Scientist: The target is Endoribonuclease L-PSP, from Agaricomycetes, and the binder is a 66-residue minibinder.
Target sequence: MASVQKINSDENPKHTHILSHATKVPGLIFLSGQTPVGQDGKVVAGGIKEHTAQCITNLGNVLKAAGSSWENVVKVNVYLKNMDDFGSMNEVYEKLLPAPKPARTCIQAAKLPNDVDVEIEAIAAY
Starting binder sequence: GKSEMAGLSEADQARLKKFYSELLQESREKNPNASPEKKELLAQMEAAIKKGQPVEFNRLYAEFKQ

Backbone model:
């Protein structure tokens, strides 16, 4: 039987009836997408820049709980409500992620959970 | 109160604190004649950084920009 760990961070809202914050197998960690919610489960104040920072923070909490860090992230997917936010999202993303940057895809989604303006997911090594 | 950054690695905490500190510094530089109310918001934003509270910082910053 393959080793699979289901991981949740106490720093983020949990939805364990439908997902884990991450699943960890030998060598790789697959993180659920994070929306820009605070610990209370509400979308934080502000616009795309504050929301991007919060998504990155939420992923950071899960990375730590899974025994990894942003330096070990190998792939990021960014989902935007509106691609016009690409520049503003990148401004924050560039400052908050360590260099060298992981592989990335960014797309505009038709609709995100709770109609948020950004969701970010990651895959990490450990 | 417990830091909202406690779940992050030390490196991630440092990058996040630097990001918010730079945003606070830019806010001060662009508003040298800020009202007493906005000066109080800047002070609260600084306190939020020191306490590791990015959600509180974002709330204060949104109010500061109004």
């Amino acid at each position: 039987m393959a080793s699979v760990q289901k991981i949740n961070s106490d720093e983020n809202p949990k939805h364990t009836h439908i997902l884990s914050h991450a699943t960890k197998v030998p060598g790789l960690i697959f993180l659920s997408g994070q929306t820009p919610v605070g610990q209370d489960g509400k979308v934080v104040a502000g616009g795309i820049k504050e929301h991007t920072a919060q998504c990155i923070t939420n992923l950071g909490n899960v990375l730590k709980a899974a025994g990894s860090s942003w330096e070990n992230v190998v792939k990021v997917n960014v989902y935007l409500k509106n691609m016009d936010d690409f520049g503003s999202m990148n401004e924050v993303y560039e400052k908050l992620l360590p260099a060298p940057k992981p592989a990335r895809t960014c797309i505009q989604a038709a609709k995100l959970p709770n109609d948020v303006d950004v969701e970010i997911e990651a895959i990490a090594a450990y | 109160g417990k830091s909202e950054m406690a779940g992050l690695s030390e490196a991630d905490q440092a990058r996040l604190k630097k990001f918010y500190s730079e945003l606070l510094q830019e806010s001060r530089e662009k508003n040298p004649n800020a009202s007493p109310e906005k000066k109080e918001l800047l002070a609260q934003m600084e306190a939020a950084i020191k306490k590791g509270q990015p959600v509180e910082f974002n709330r204060l910053y949104a109010e500061f920009k109004q």
Structures and outcomes alike are computed here: a model's prediction, not a laboratory assay, settles each result.

Scientist: Begin with Y20F. Tyr20 is on the binder's helix 1 and makes only slight contact with the target's Ala53. If we try this mutation in the starting design, what outcome for binding do you anticipate?

Colleague: A decline, and a large one, in the predictions. The starting design stays the incumbent. Phe20 has no reliably placed position, so the contacts don't explain the size of the loss. The mutation removes only a hydroxyl, which suggests that this polar group matters, perhaps within the binder itself.

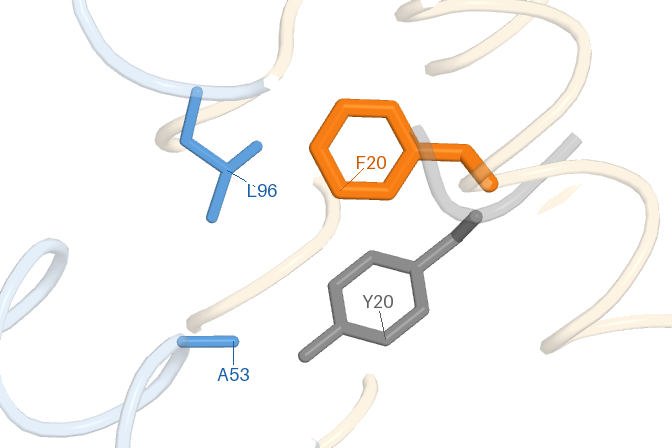
Close-up of Y20F, with the old side chain in gray, the new one in orange and the target's Ala53 and Leu96 in blue. In every panel, a dashed line is a polar contact in that particular model; the text follows the consensus of the predictions, so the two can differ.

Scientist: Next is S9T, in the loop before helix 1. The binder's Ser9 lightly touches the target's Lys64 and Ser69. Does the mutation push the binder's affinity up or down?

Colleague: Up, by a wide predicted margin. S9T becomes the incumbent, and Thr9 is carried forward. Thr9 now rests firmly against the target's Lys64. Threonine keeps serine's hydroxyl and adds a methyl group, so the likely gain is extra contact surface with no polarity given up.

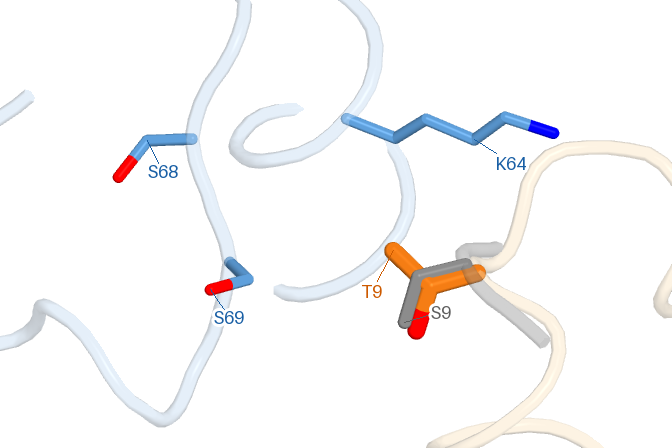
Close-up of S9T, with the target's Lys64, Ser68 and Ser69 drawn.

Scientist: Now a double variant, L16I/Y61W. The binder's Leu16, on helix 1, lies against the target's Leu96. Its Tyr61, on helix 3, lies against the target's Glu50. True or false: the pair makes the binder a weaker binder of the target?

Colleague: True; it is predicted to become much weaker, and the S9T design remains the incumbent. Ile16 only grazes the target's Thr57 and Leu96, while Trp61 still sits against Glu50. Isoleucine is as greasy as leucine but branches differently, so a poorer fit at 16 may contribute. The two mutations come together, though, so the loss can't be assigned to either.

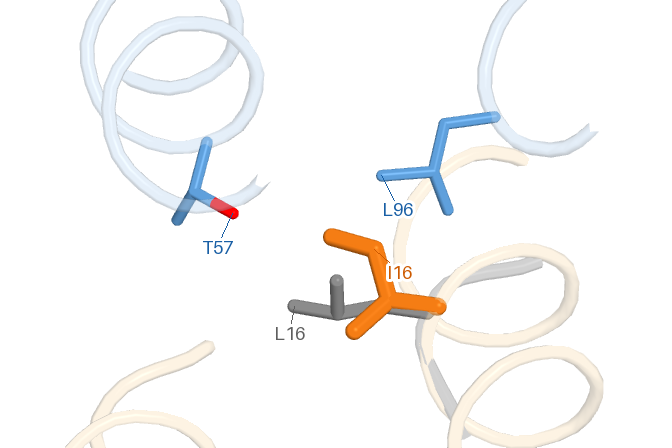
Close-up of L16I, with the target's Thr57 and Leu96 drawn.

Scientist: Back to helix 1 for Y20Q. The binder's Tyr20 still has just that slight contact with the target's Ala53. Does glutamine here cost us anything in binding to the target?

Colleague: Yes, a great deal of binding is lost in the predictions, and the incumbent stands. The model can't place Gln20 reliably, and so slight an original contact doesn't account for the result. Phenylalanine keeps the ring without the hydroxyl; glutamine is polar without the ring. Since both fare badly, tyrosine's combination of the two may be what counts.

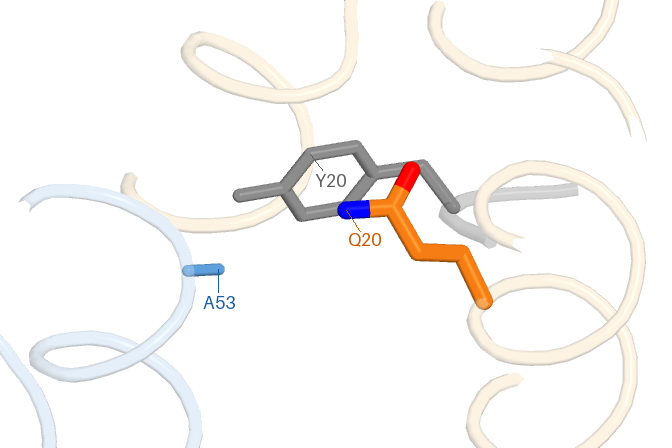
Close-up of Y20Q, with the target's Ala53 drawn.

Scientist: On helix 3, the binder's Lys65 forms a salt bridge with the target's Glu50. Characterise the binding outcome of K65D.

Colleague: Severely impaired binding, as modelled, so the incumbent is unchanged. Asp65 keeps no lasting contact with the target. The likely reason is charge: the mutation replaces a positive partner for Glu50 with a second negative group, turning attraction into repulsion.

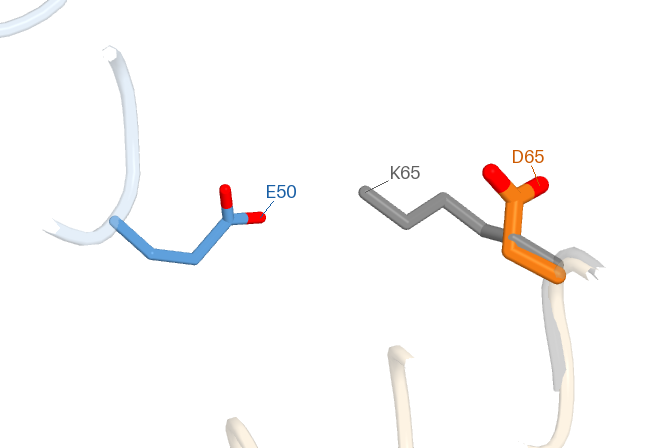
Close-up of K65D, with the target's Glu50 drawn.

Scientist: Then F19S. Phe19, on the binder's helix 1, presses against the target's Val92, Lys95 and Leu96. How would you characterise the mutation's impact on the bound state?

Colleague: The bound state is strongly destabilised, according to the predictions, and the incumbent holds. Ser19 has no dependable placement. Serine is small and polar, so it probably can't replace the broad hydrophobic surface that phenylalanine offers to Val92 and Leu96.

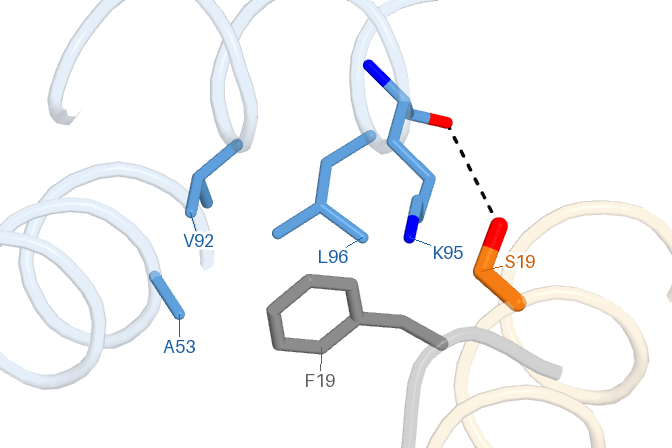
Close-up of F19S, with the target's Ala53, Val92, Lys95 and Leu96 drawn.

Scientist: Arg15, also on the binder's helix 1, does several jobs. It forms a salt bridge with the target's Glu71, its side chain hydrogen-bonds to the backbone of Leu96, and it lies against Pro98. If we try R15I, what do you expect for binding?

Colleague: A steep predicted decline; the incumbent stays in place. Ile15 isn't placed with any confidence. Isoleucine has neither charge nor hydrogen-bonding groups in its side chain, so it can't supply the salt bridge or the hydrogen bond, and that is the likeliest cost.

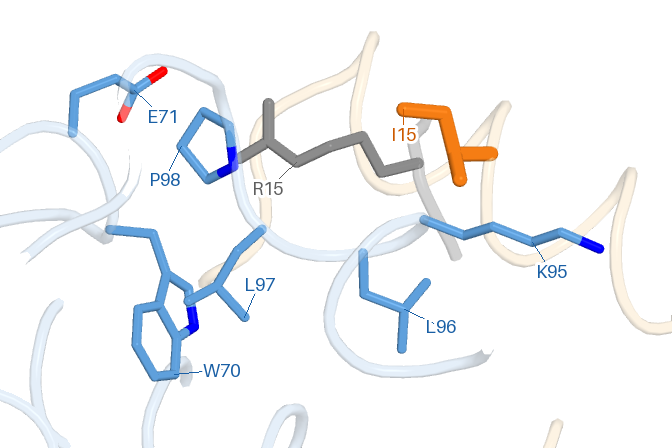
Close-up of R15I, with the target's Trp70, Glu71, Lys95, Leu96, Leu97 and Pro98 drawn.

Scientist: The double variant D12H/R15L changes that arginine again, along with Asp12 one helical turn earlier. The binder's Asp12 sits near the target's Glu71, two like charges close together. Arg15 has the contacts just described. Does the pair push affinity up or down?

Colleague: Down, and far down, in the predictions, so neither mutation is kept. Neither new side chain has a trustworthy position. Leucine, like isoleucine, can't replace arginine's polar contacts, which may explain much of the loss. Removing the like charge at 12 doesn't rescue the variant, but its own effect can't be separated out here.

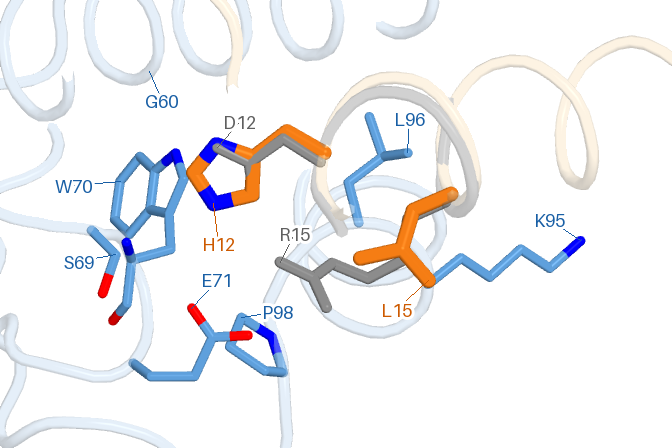
R15L and D12H laid onto the earlier design's pose, with target residues including Trp70, Glu71, Leu96 and Pro98 drawn.

Scientist: Further along helix 1, the binder's Glu22 only grazes the target's Lys95. True or false: E22L makes the binder a weaker binder?

Colleague: True; it is predicted to be weaker, though the drop is less severe than the large ones so far. The incumbent remains. Leu22 holds no stable contact with the target. Leucine gives up a negative charge near a positive lysine, a plausible reason for the loss even though the original contact is slight.

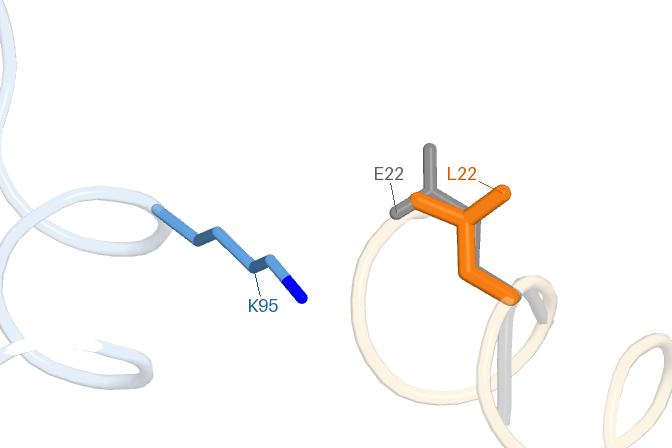
Close-up of E22L, with the target's Lys95 drawn.

Scientist: Another pair, L8Q/R15E. In the loop, the binder's Leu8 lies against the target's Thr57, Gly60 and Asn61, and its backbone hydrogen-bonds to Lys64. Arg15 still has its salt bridge to Glu71, its hydrogen bond to Leu96 and its contact with Pro98. Does this variant cost us anything in binding?

Colleague: Yes, heavily, by the model's estimate, and the incumbent carries on. Neither Gln8 nor Glu15 is confidently positioned. Glutamate at 15 brings a negative charge towards the target's Glu71, which probably hurts. Exchanging greasy Leu8 for a polar side chain may hurt too, but the pair doesn't reveal its share.

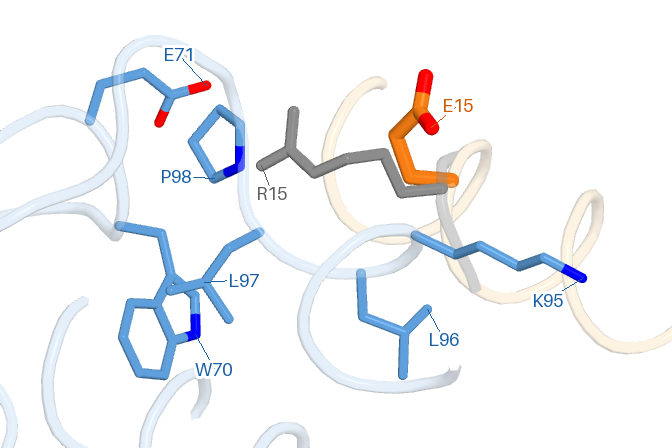
R15E laid onto the earlier design's pose, with target residues including Trp70, Glu71, Leu96 and Pro98 drawn.

Scientist: Now A6S/D12S. The binder's Ala6, in the loop, lightly touches the target's Lys64, and Asp12 is still close to the like-charged Glu71. Characterise the binding outcome.

Colleague: Badly impaired binding, as predicted; the incumbent keeps its place. Neither serine has a settled position. The contacts don't explain so large a loss, and the two mutations can't be told apart. At the least, swapping Asp12 for a neutral residue brings no visible benefit, despite the nearby like charge.

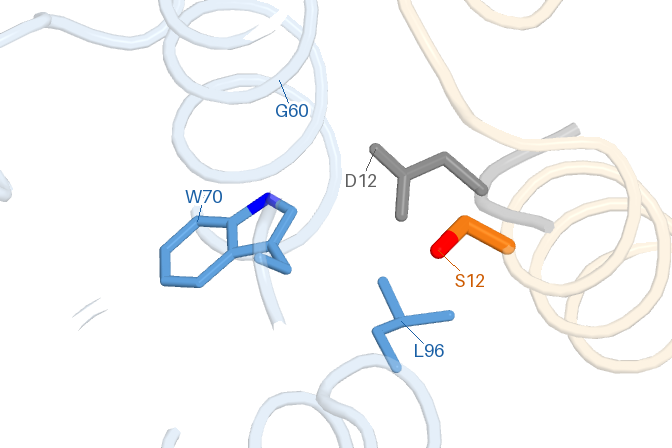
Close-up of D12S, with the target's Gly60, Trp70 and Leu96 drawn.

Scientist: On helix 3, the binder's Asn58 sits against the target's Glu50. How would you characterise the impact of N58Q on the bound state?

Colleague: The bound state is markedly destabilised in the predictions, so Asn58 stays. Oddly, Gln58 still meets Glu50 and adds contact with Val44, so the contact list doesn't explain the result. Both residues carry the same amide group, which leaves glutamine's extra length as a possible cause.

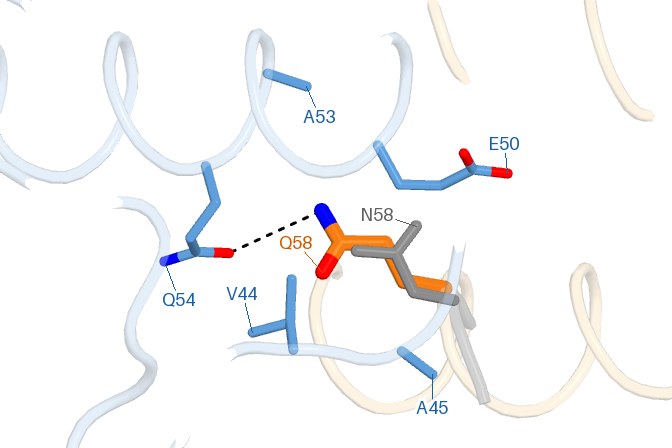
Close-up of N58Q, with the target's Val44, Ala45, Glu50, Ala53 and Gln54 drawn.

Scientist: Next door, the binder's Arg59 just brushes the target's Ala45. If we try R59Y, what outcome for binding do you anticipate?

Colleague: A decline, again a large one by prediction, and the incumbent is untouched. Tyr59 brushes Ala45 just as lightly, and Leu16 even gains contact with the target's Thr57. The contacts therefore don't account for the loss. Losing arginine's positive charge is one possible reason, but only a tentative one.

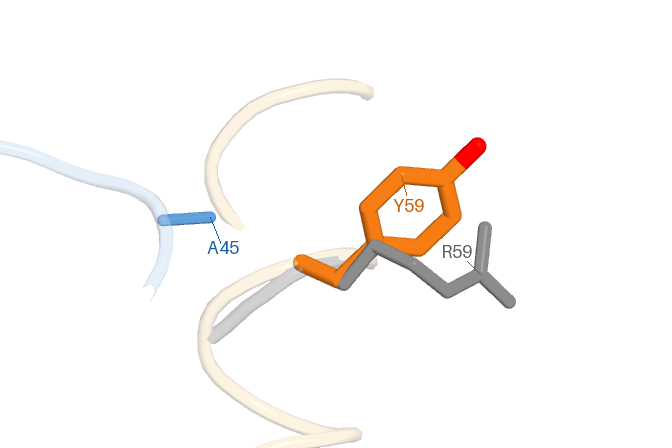
Close-up of R59Y, with the target's Ala45 drawn.

Scientist: Then A6K/Y61L. The binder's Ala6 has its light contact with the target's Lys64, and Tyr61 lies against Glu50. Does this pair push affinity up or down?

Colleague: Up, by a clear though not dramatic predicted margin. The pair joins S9T, so the incumbent now carries S9T/A6K/Y61L. Lys6 forms a salt bridge with the target's Glu11, an attraction of opposite charges that plausibly helps. Leu61 only skims Glu50, and Lys65 loses its salt bridge there. Elsewhere, Glu22 gains a salt bridge with Lys95, Arg15 gains contact with Leu96, and Leu16 gains contact with Thr57. The mutations arrive together, so neither can claim the gain alone.

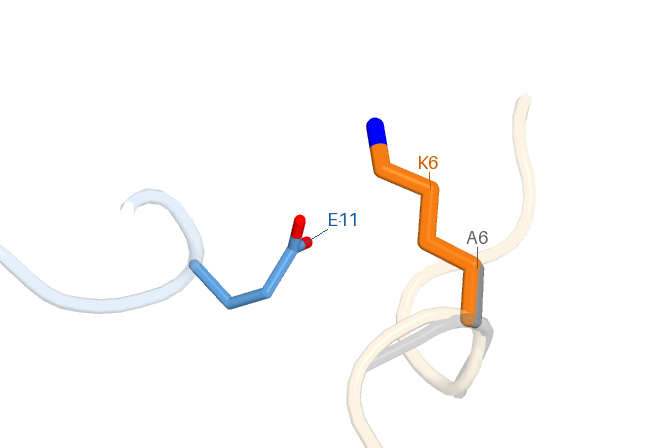
Close-up of A6K, with the target's Glu11 drawn.

Scientist: On this new incumbent, take D12V/F19Y. The binder's Asp12 remains near Glu71, and Phe19 now lies against the target's Ala53 as well as Val92, Lys95 and Leu96. True or false: the variant is a weaker binder?

Colleague: True; the model expects it to be far weaker, and the incumbent stays. Neither Val12 nor Tyr19 is placed reliably. Valine swaps a charged side chain for a greasy one, while tyrosine adds a hydroxyl to a largely hydrophobic contact. Either could contribute, and this pair alone doesn't say which.

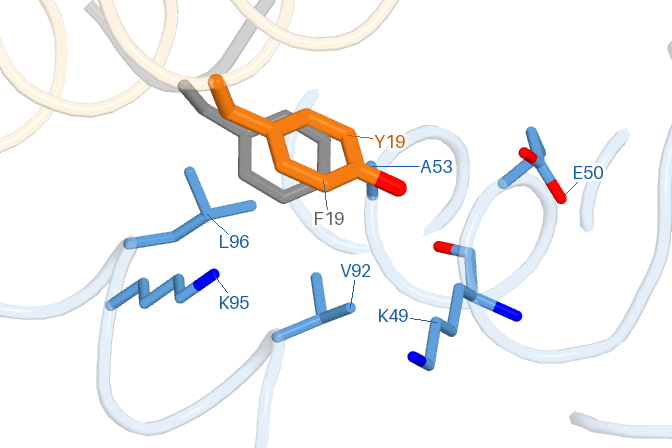
Close-up of F19Y from the D12V/F19Y variant, with target residues including Ala53, Val92, Lys95 and Leu96 drawn.

Scientist: So take F19Y alone, on the same incumbent and with the same Phe19 contacts. Does it cost us anything in binding to the target?

Colleague: Yes, some binding is lost in the predictions, though less severely than with the pair, and the incumbent stands. Tyr19 keeps Val92, Lys95 and Leu96 but loses Ala53. Arg15 also loses its contact with Leu96, and Asn58 its contact with Ala45. The added polar hydroxyl probably suits this greasy spot less well. The comparison also suggests that D12V adds a cost of its own.

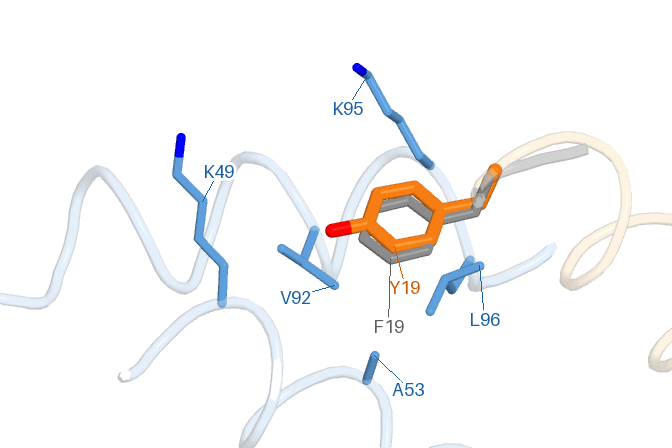
Close-up of F19Y as a single mutation, with target residues including Ala53, Val92, Lys95 and Leu96 drawn.

Scientist: Which design comes out best overall?

Colleague: The S9T/A6K/Y61L variant, predicted to bind far more strongly than the starting design.
Final binder sequence: GKSEMKGLTEADQARLKKFYSELLQESREKNPNASPEKKELLAQMEAAIKKGQPVEFNRLLAEFKQ

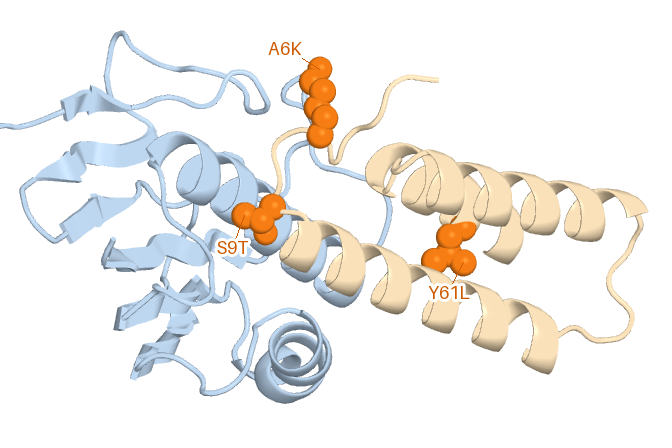
The whole final complex, with the target in pale blue, the binder in pale orange and the side chains that differ from the start as orange spheres.

Scientist: What, then, does this target want from a binder?

Colleague: The predictions favor a greasy centre ringed by matched charges. On helix 1, position 19 wants phenylalanine against Ala53, Val92, Lys95 and Leu96: serine is much worse, and even tyrosine costs something. Position 15 wants arginine, for Glu71, the backbone of Leu96 and Pro98. Isoleucine alone fails there, and leucine and glutamate fail in pairs. Leucines at 8 and 16 suit the surface around Thr57, though their replacements were only tried alongside other mutations.

Scientist: And around that centre?

Colleague: Threonine at 9 is favored against Lys64. Lysine at 6 can pair with Glu11, though its benefit is tied to Y61L. Glutamate at 22 suits Lys95, and leucine there is worse. At 65, avoid a negative charge facing Glu50; yet the best design does without the lysine's salt bridge, so that bridge isn't essential. Keep Asp12 too: despite its like-charged neighbour, every variant that replaces it does badly, always with a second mutation present.

Scientist: What about the positions the contacts don't explain?

Colleague: Leave Tyr20, Asn58 and Arg59 alone. Each replacement tried there is predicted to be costly, even where target contacts are slight or persist. The broad lesson is to match charge with opposite charge, keep the centre hydrophobic, and not assume that a residue with few target contacts is free to change.